# Fitting a nanobody to an aminoglycoside phosphotransferase

This site poses a problem of mixed chemistry. Aromatic and aliphatic side chains sit among charged groups and exposed backbone, so a binder must cover greasy surface without burying polar atoms that have no partner. The target is an aminoglycoside phosphotransferase from Streptosporangiaceae, and the binder is a nanobody. All structures and outcomes here reflect a prediction model's view of the interface, and none is a laboratory measurement.

Target sequence: MVAGWAAFEYMPGTEGPAGEWAALVAAGRAFHRALRHLPRPDLLDRRHHQWAVADRIAWGEPAPVGSADVGGLLERLQSIRCPVDAPSQLVHGDLTGNVLFHPGLPPAVIDFSPYWRPVGYADAIIVTDGLLYHDATPALIEEVLPGRDGPQMLIRAIIFRLMALAIHKGPGGTLPQDELAHFARVTHLAEQAAAHHAP

Starting nanobody: QVQLVESGGGLVQPGGSLRLSCAASGSLSRLNIIGWYRQAPGEQRESVASMKGFFRFKYADSVKGRFTISRDNAKNTVALQMNSLKPEDTAVYYCHAVVRTRVSRTDYWGQGTQVTVSS

A model of the two together, with the target as the first chain:
Amino acid sequence: MVAGWAAFEYMPGTEGPAGEWAALVAAGRAFHRALRHLPRPDLLDRRHHQWAVADRIAWGEPAPVGSADVGGLLERLQSIRCPVDAPSQLVHGDLTGNVLFHPGLPPAVIDFSPYWRPVGYADAIIVTDGLLYHDATPALIEEVLPGRDGPQMLIRAIIFRLMALAIHKGPGGTLPQDELAHFARVTHLAEQAAAHHAP
Amino acid sequence: QVQLVESGGGLVQPGGSLRLSCAASGSLSRLNIIGWYRQAPGEQRESVASMKGFFRFKYADSVKGRFTISRDNAKNTVALQMNSLKPEDTAVYYCHAVVRTRVSRTDYWGQGTQVTVSS
Repeated sequence: MVAGWAAFEYMPGTEGPAGEWAALVAAGRAFHRALRHLPRPDLLDRRHHQWAVADRIAWGEPAPVGSADVGGLLERLQSIRCPVDAPSQLVHGDLTGNVLFHPGLPPAVIDFSPYWRPVGYADAIIVTDGLLYHDATPALIEEVLPGRDGPQMLIRAIIFRLMALAIHKGPGGTLPQDELAHFARVTHLAEQAAAHHAP
Repeated sequence: QVQLVESGGGLVQPGGSLRLSCAASGSLSRLNIIGWYRQAPGEQRESVASMKGFFRFKYADSVKGRFTISRDNAKNTVALQMNSLKPEDTAVYYCHAVVRTRVSRTDYWGQGTQVTVSS
């Protein structure tokens, strides 16, 4: 075994205590520290797939006409979205399920999904995935996303995940009712978090 | 050990639609990748569509705009909606999953379901 390795196995659907989330977030933050000085890749400007569009919507662009109905959730999230000053860098926007652990080895980050955004946004995407699909508790929000900008990163991560699905479904489509219910619950948590940190 | 069971294949006329379903043993969220391959007689097996987690989707160029991969969380299944079917879509369709650890990769395959697009 290599000395200093953190032993952790990520197991979606067996959502454990905060410690499993803490190791995932820590691995992502270490990965992002290694990237912090890289310049913005030009290829990001040329991407037009649903995830690139969803990221841009999360950060202020209008939703395209060709996205599925999301039951007013986008408008709710946009109504509480406020500017943030956090610096952007190259980040991995899809870390959940893409960090591999093995006893005695450092974590491996795979299938890099690049964006030019604050690290807190990448952290918030992990929190959003945990809340949506992996039985994470709301306590994870304050643990991972503290301070005034935390809820704002969470709002953007929810928009990102919601709109990627809506664009994938396409015009005339609707998200399944259970999916909308998951997003409605997480939207409510983000509204509560934003209100808690309001001036 | 992952087991994959396909359903929904059949015979359809050109321009028609079919919906394939793949049930996995255990939670779909434990799989790194799950998706669909197809193999026509005398051809090599080719990737059709795949997803990773809940949010990442890939399609073969030949099916983009016509096929949609999705998951049904209530039924723990992955589906392939196939619209505007063409005779060249005729193949056995296989559900495929990848479980990856830091040191290993394991591929799992279903038994296959026949799709035939014919007049």

Numbering runs sequentially along each chain, not by an antibody scheme. Residues are the nanobody's unless assigned to the target. Each mutant is made from, and compared with, the best design so far, called the working design.

## CDR2 and its neighbours in CDR1

The first mutant is Asn32→Asp + Arg56→Pro. Asn32 grazes target Gly97, while Arg56 forms a salt bridge with target Asp94 and a hydrogen bond to the backbone of target Asp111. It ranks far worse, with no reliable pose. Proline may distort CDR2, or the added negative charge may suit this acidic region poorly.

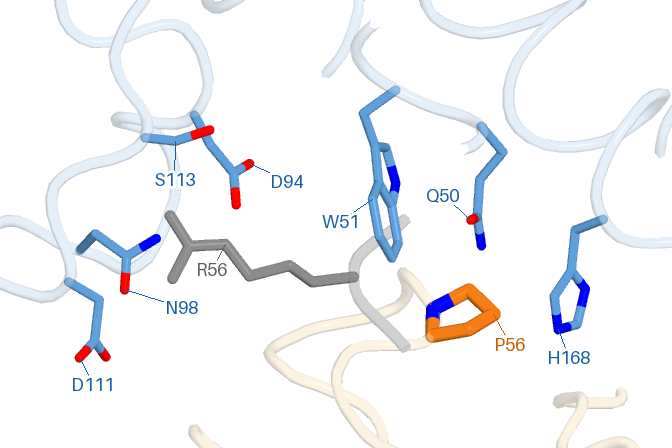
Arg56→Pro laid onto the earlier pose near target Asp94 and Asp111, with the old side chain gray, the new one orange and target residues blue. The close-ups each come from a single predicted structure, whose polar contacts are dashed; only those that persist from model to model count as bonds in the text.

In Arg30→Ser + Phe55→Gln, the arginine only brushes target Pro12 and Thr14, whereas the phenylalanine packs against target Tyr133, Arg161, Leu165 and Phe183. The mutant comes out ahead in the prediction and becomes the working design. Gln55 keeps most of that packing and a backbone hydrogen bond to target Trp51, and adds a hydrogen bond to target Tyr133. The pose shifts, bringing Leu31 against target Gly97 and His134 and letting Lys52 bond to that glycine's backbone. An amide plausibly suits this partly polar pocket, though Ser30 may contribute.

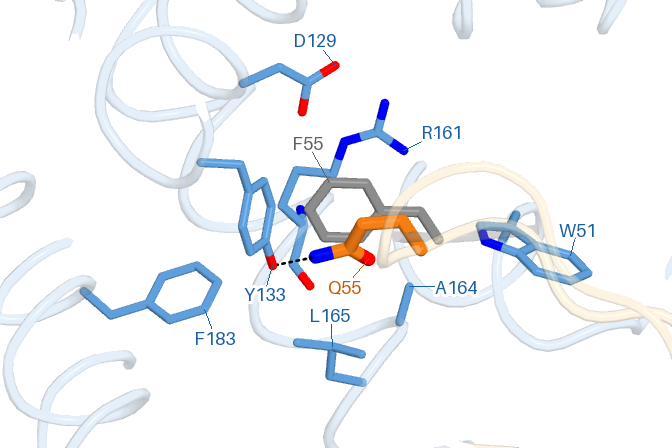
Phe55→Gln among target Trp51, Tyr133, Arg161 and Leu165.

Next comes Leu31→Ile + Phe57→Tyr. Leu31 lies against target Gly16, Pro17, Thr96, Gly97 and His134, and Phe57 against target Trp51, Leu165 and His168. The predicted loss is large. In a shifted pose, Ile31 has no steady contact and Tyr57 leaves target Leu165. Branching near the backbone or the extra hydroxyl could spoil the fit.

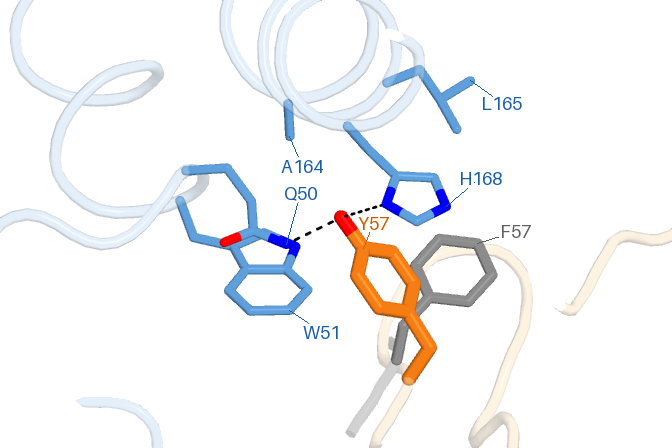
Phe57→Tyr beside target Trp51, Leu165 and His168.

## CDR3 and the target loop around His102

Phe54→Pro + Arg102→Val changes two separate patches. Phe54 rests on target Tyr133. Arg102 stretches along target Leu100, His102, Leu105 and Ala108 and donates a hydrogen bond to the backbone of target Pro106. This mutant ranks far worse and finds no convincing placement. Both replacements are small, so they probably leave too much surface uncovered.

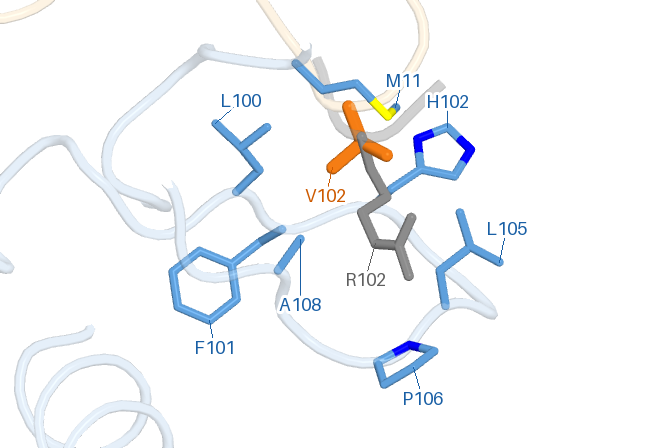
Arg102→Val with target Leu100, His102, Leu105 and Pro106.

Ser30→Thr + Arg56→Ser + Thr101→Ser + Arg102→Leu alters two lightly touching residues, along with the arginines that engage target Asp94 and Pro106. It falls far behind in the prediction. Leu102 retains some hydrophobic packing, but both the salt bridge and the hydrogen bond disappear. The pose moves, and Thr30 and Ser101 meet target Tyr10 and Glu9, apparently without making up the difference.

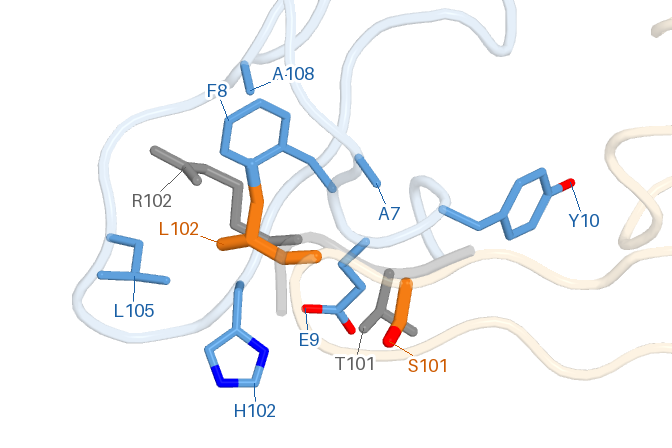
Arg102→Leu + Thr101→Ser near target Glu9, Leu105 and Ala108.

Phe54→His + Arg102→Glu revisits the contacts with target Tyr133 and the target's His102 loop. A weaker binder is expected. His54 still packs on the tyrosine, but the pose shifts and Glu102 moves to target Gly13 and Thr14. A carboxylate cannot donate a hydrogen bond to a backbone carbonyl, which may help explain its departure.

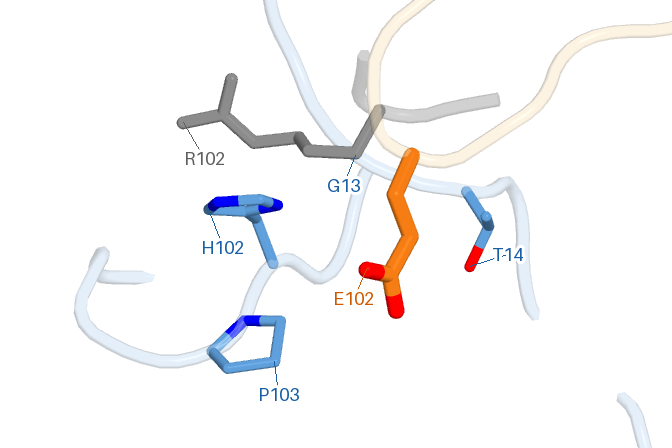
Arg102→Glu near target Gly13 and Thr14, with the old binder laid onto the new pose.

Gln55→Tyr + Arg102→Ile replaces the hydrogen-bond partners of target Tyr133 and Pro106. The result is a large predicted loss, and the model cannot settle on a pose. Tyrosine may crowd its pocket, while isoleucine has no side-chain donor.

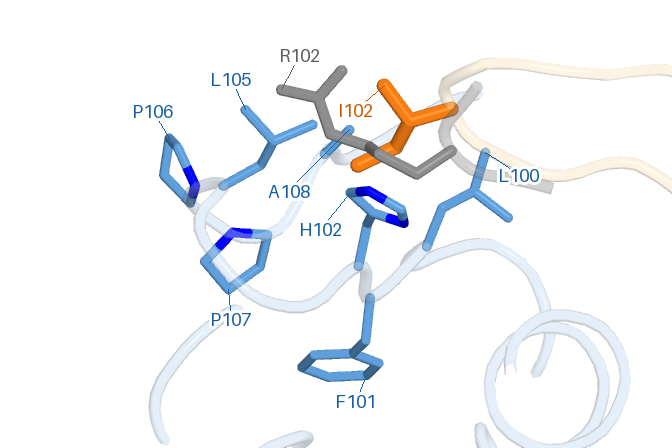
Arg102→Ile beside target Leu100, His102 and Pro106.

## The central contacts and their flanks

In Ser29→Phe + Leu31→Glu + Tyr59→Thr + Val103→Gln, the serine skims the target near Glu15 and the leucine covers target Gly97. The tyrosine and valine pack on target His168 and His102, respectively. The mutant ranks far worse, without a dependable pose. Placing glutamate near an acidic target residue could be costly, but no swap can be singled out.

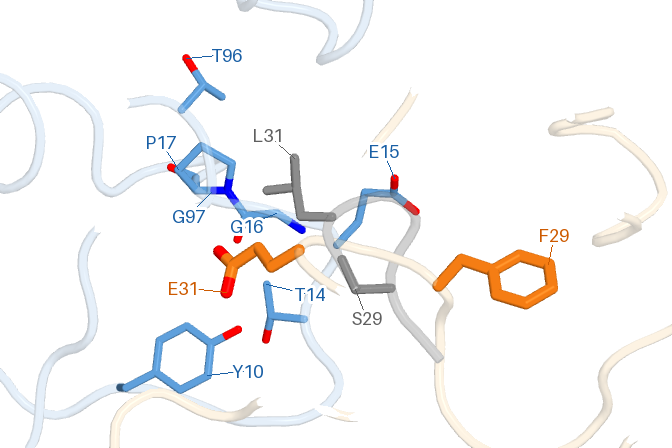
Leu31→Glu + Ser29→Phe laid onto the earlier pose near target Glu15, Pro17 and Gly97.

Ser30→Thr + Leu31→Val + Lys52→Ser + Tyr59→Phe involves the same flanks, plus a lysine that bonds to target Gly97 and Asn98 and pairs with target Asp111. It is expected to be a much weaker binder. No clear pose emerges. Serine is too short and lacks the charge to replace that lysine, making it a likely, though unproven, cause.

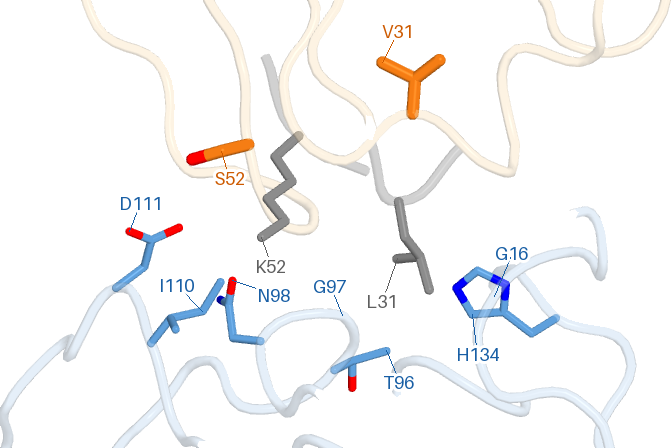
Leu31→Val + Lys52→Ser laid onto the earlier pose near target Gly97, Asn98 and Asp111.

Leu31→Arg + Thr101→Arg replaces the leucine over target Gly97 and a threonine that hardly reaches target Leu100. The ranking is essentially unchanged, so the working design stays. After a shift, Arg31 packs on both those target residues and Arg101 forms a salt bridge with target Glu9, but Lys52 loses its bond to the glycine. Gains and losses may cancel.

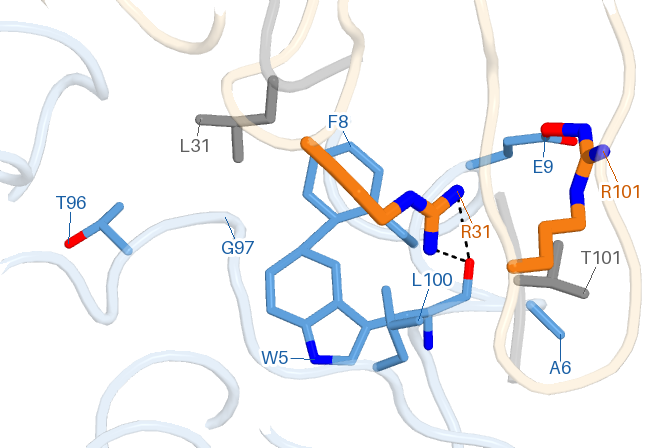
Leu31→Arg + Thr101→Arg near target Glu9, Gly97 and Leu100.

Ser30→Arg + Arg56→Ser + Phe57→Ser + Thr101→Pro changes two marginal contacts, the bridge to target Asp94 and the ring against target Trp51, Leu165 and His168. It comes out far behind in the prediction, with its position unresolved. Lost aromatic packing or a proline-constrained CDR3 could be responsible.

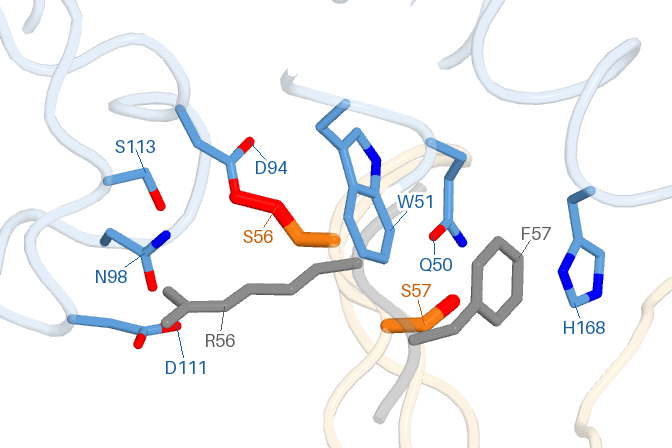
Arg56→Ser + Phe57→Ser near target Trp51, Asp94 and His168.

## The Tyr133 pocket and the His102 loop of the target

Gln55→Trp + Arg102→Met again replaces the residues bonded to target Tyr133 and Pro106. It ranks far worse. Trp55 reaches target Asp129 and Leu132 and bonds to the aspartate instead of the tyrosine, while Met102 turns toward target Tyr10 through Gly13. Leu31 loses target Gly97 and His134. The new contacts seem to come at the expense of the established fit.

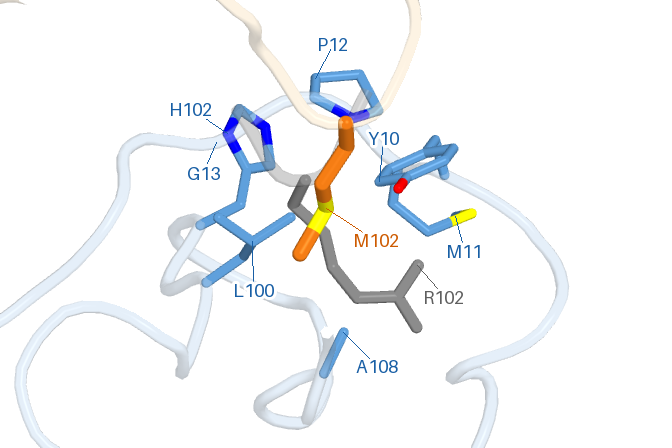
Arg102→Met near target Tyr10, Met11, Pro12 and Leu100.

Gln55→Phe + Arg102→Ile acts on those same bonded positions and brings a predicted loss. Both new residues pack in the usual places, but the hydrogen bonds to target Tyr133 and Pro106 are gone, suggesting that packing alone is insufficient. This mutant differs from the earlier Tyr55 one only by a hydroxyl, so the prediction tolerates phenylalanine here better than tyrosine.

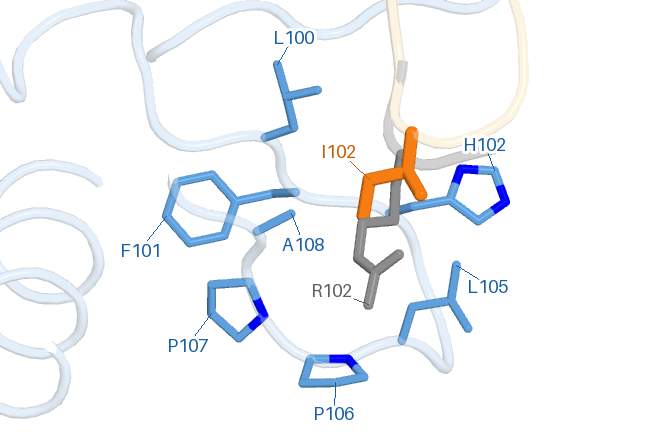
Arg102→Ile against target Leu100, His102 and Leu105.

Arg102→Tyr + Arg105→Thr replaces the arginine lying along the target loop and another with no steady contact. The mutant ranks better and becomes the working design. Tyr102 preserves the packing and the bond to target Pro106, and also covers target Phe101, although Lys52 lets go of target Gly97 as the pose shifts. A flat ring tipped with a donor appears to suit this loop. Thr105 remains off the interface, but an indirect contribution is possible.

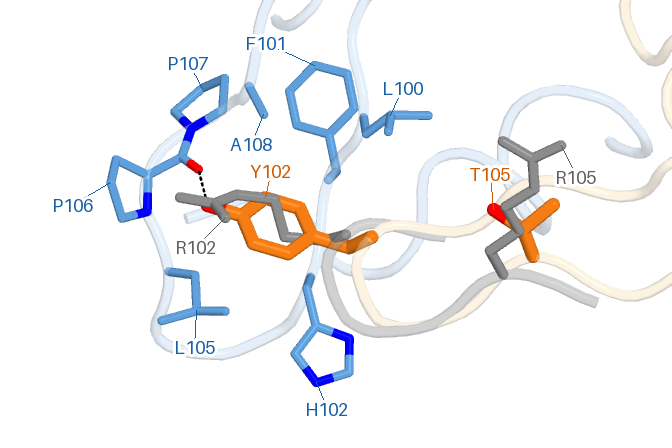
Arg102→Tyr + Arg105→Thr, shown with target Leu100, Phe101, His102 and Pro106.

## Around target Trp51 and across the binding loops

In Ile34→Val + Arg56→Asp + Val103→Leu + Ser104→Gly, Arg56 packs on target Trp51 and pairs with target Asp94. Val103 grazes target His102, and the others make no steady contact. This is a predicted gain, and all four swaps are carried forward. Asp56 still touches the tryptophan, so the salt bridge proves dispensable here. The other new residues stay off the target. In the shifted pose, Leu31 leaves target Gly97, while Arg100 gives up target Leu100 and bonds to target Gly97 and Asn98. That rearrangement may explain the gain, but no single swap earns the credit.

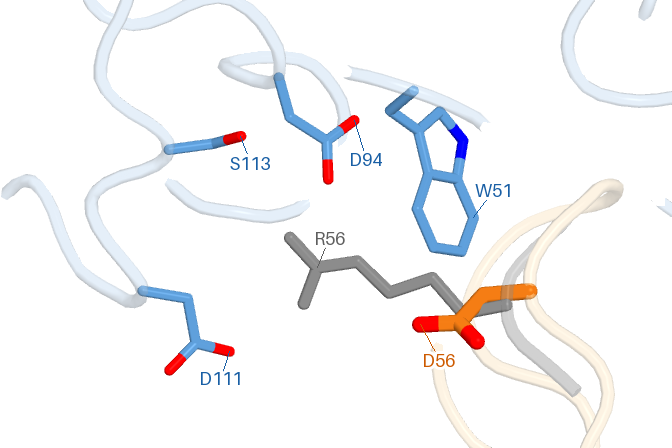
Arg56→Asp near target Trp51, Asp94 and Asp111.

Phe57→Ile + Tyr102→Arg removes the rings resting on target His168 and the target's His102 loop. It ranks worse. Ile57 scarcely reaches its histidine, and Arg102 keeps the backbone bond but misses target Phe101. Reduced packing at either site could account for this.

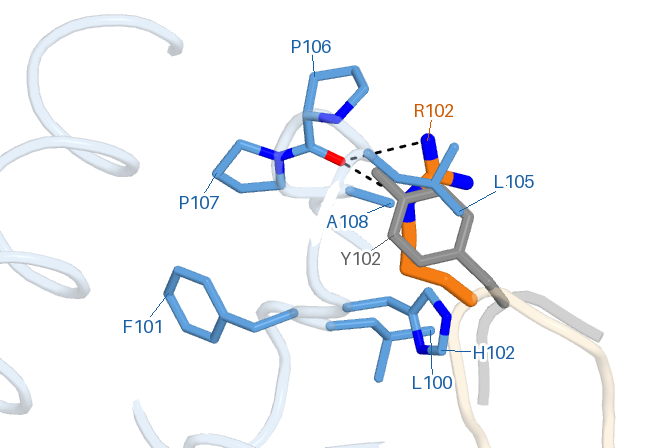
Tyr102→Arg along target Phe101, His102, Leu105 and Pro106.

Ser29→Leu + Ser30→Asp + Tyr102→Ile + Thr106→Ile combines the loop-bound tyrosine with three residues that touch little or nothing. The prediction puts it behind. The pose shifts, Asp30 bonds to the backbone of target Tyr10, and Ile102 leaves the loop for target Trp5. These contacts probably compensate poorly for the tyrosine.

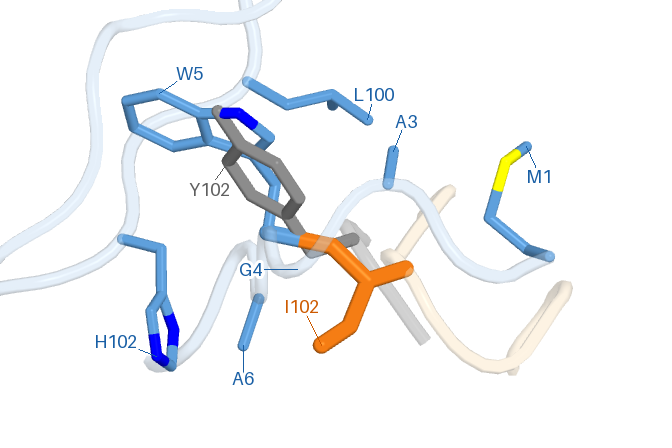
Tyr102→Ile with target Trp5, Leu100 and His102.

In Ser29→Asn + Phe54→Leu, the serine brushes target His134, and the ring packs on target Tyr133 and His134. Binding is expected to weaken. Asn29 has no steady contact, Leu54 trades the histidine for target Asp129, and Gln55 loses its bond to the tyrosine. The ring may help position its neighbour.

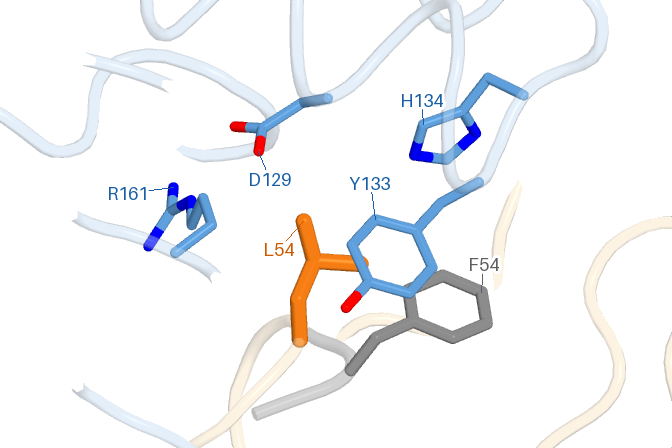
Phe54→Leu among target Asp129, Tyr133 and His134.

## What this target wants

The best design carries Arg30→Ser + Ile34→Val + Phe55→Gln + Arg56→Asp + Arg102→Tyr + Val103→Leu + Ser104→Gly + Arg105→Thr. It ranks far better than the start, with a confidently predicted interface.

Final nanobody: QVQLVESGGGLVQPGGSLRLSCAASGSLSSLNIVGWYRQAPGEQRESVASMKGFQDFKYADSVKGRFTISRDNAKNTVALQMNSLKPEDTAVYYCHAVVRTYLGTTDYWGQGTQVTVSS

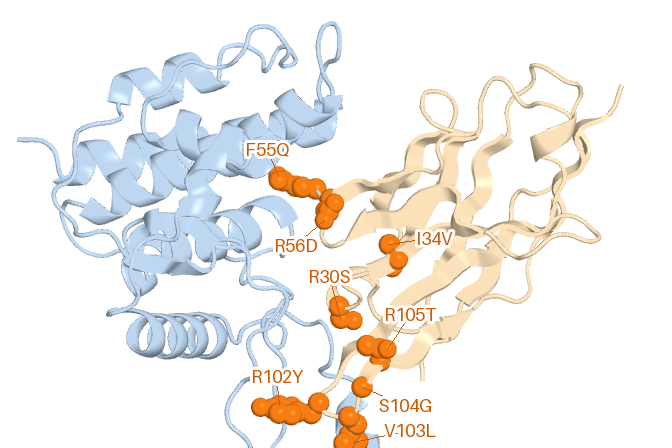
The final complex, with the target pale blue, the binder pale orange and side chains that differ from the start as orange spheres.

The predictions favor a positively charged centre, where Lys52 and Arg100 pair with target Asp111. Arg100 also bonds to target Gly97 and Asn98, and Asn32 to the glycine's backbone. Around the target's helices, they favor phenylalanine at 54 against target Tyr133 and His134, and at 57 against target His168. Between those rings, glutamine at 55 both packs and bonds to target Tyr133 and the backbone of target Arg161. Position 56 touches target Trp51 and need not be positive.

At 102, the favored side chain is long enough to cover the target loop and able to donate a hydrogen bond to target Pro106, with tyrosine appearing preferable to arginine. The predictions discourage aliphatic or acidic residues there, large rings at 55, proline in CDR2 and shortening Lys52. Because every mutant combines swaps, these preferences remain inferences to test one at a time.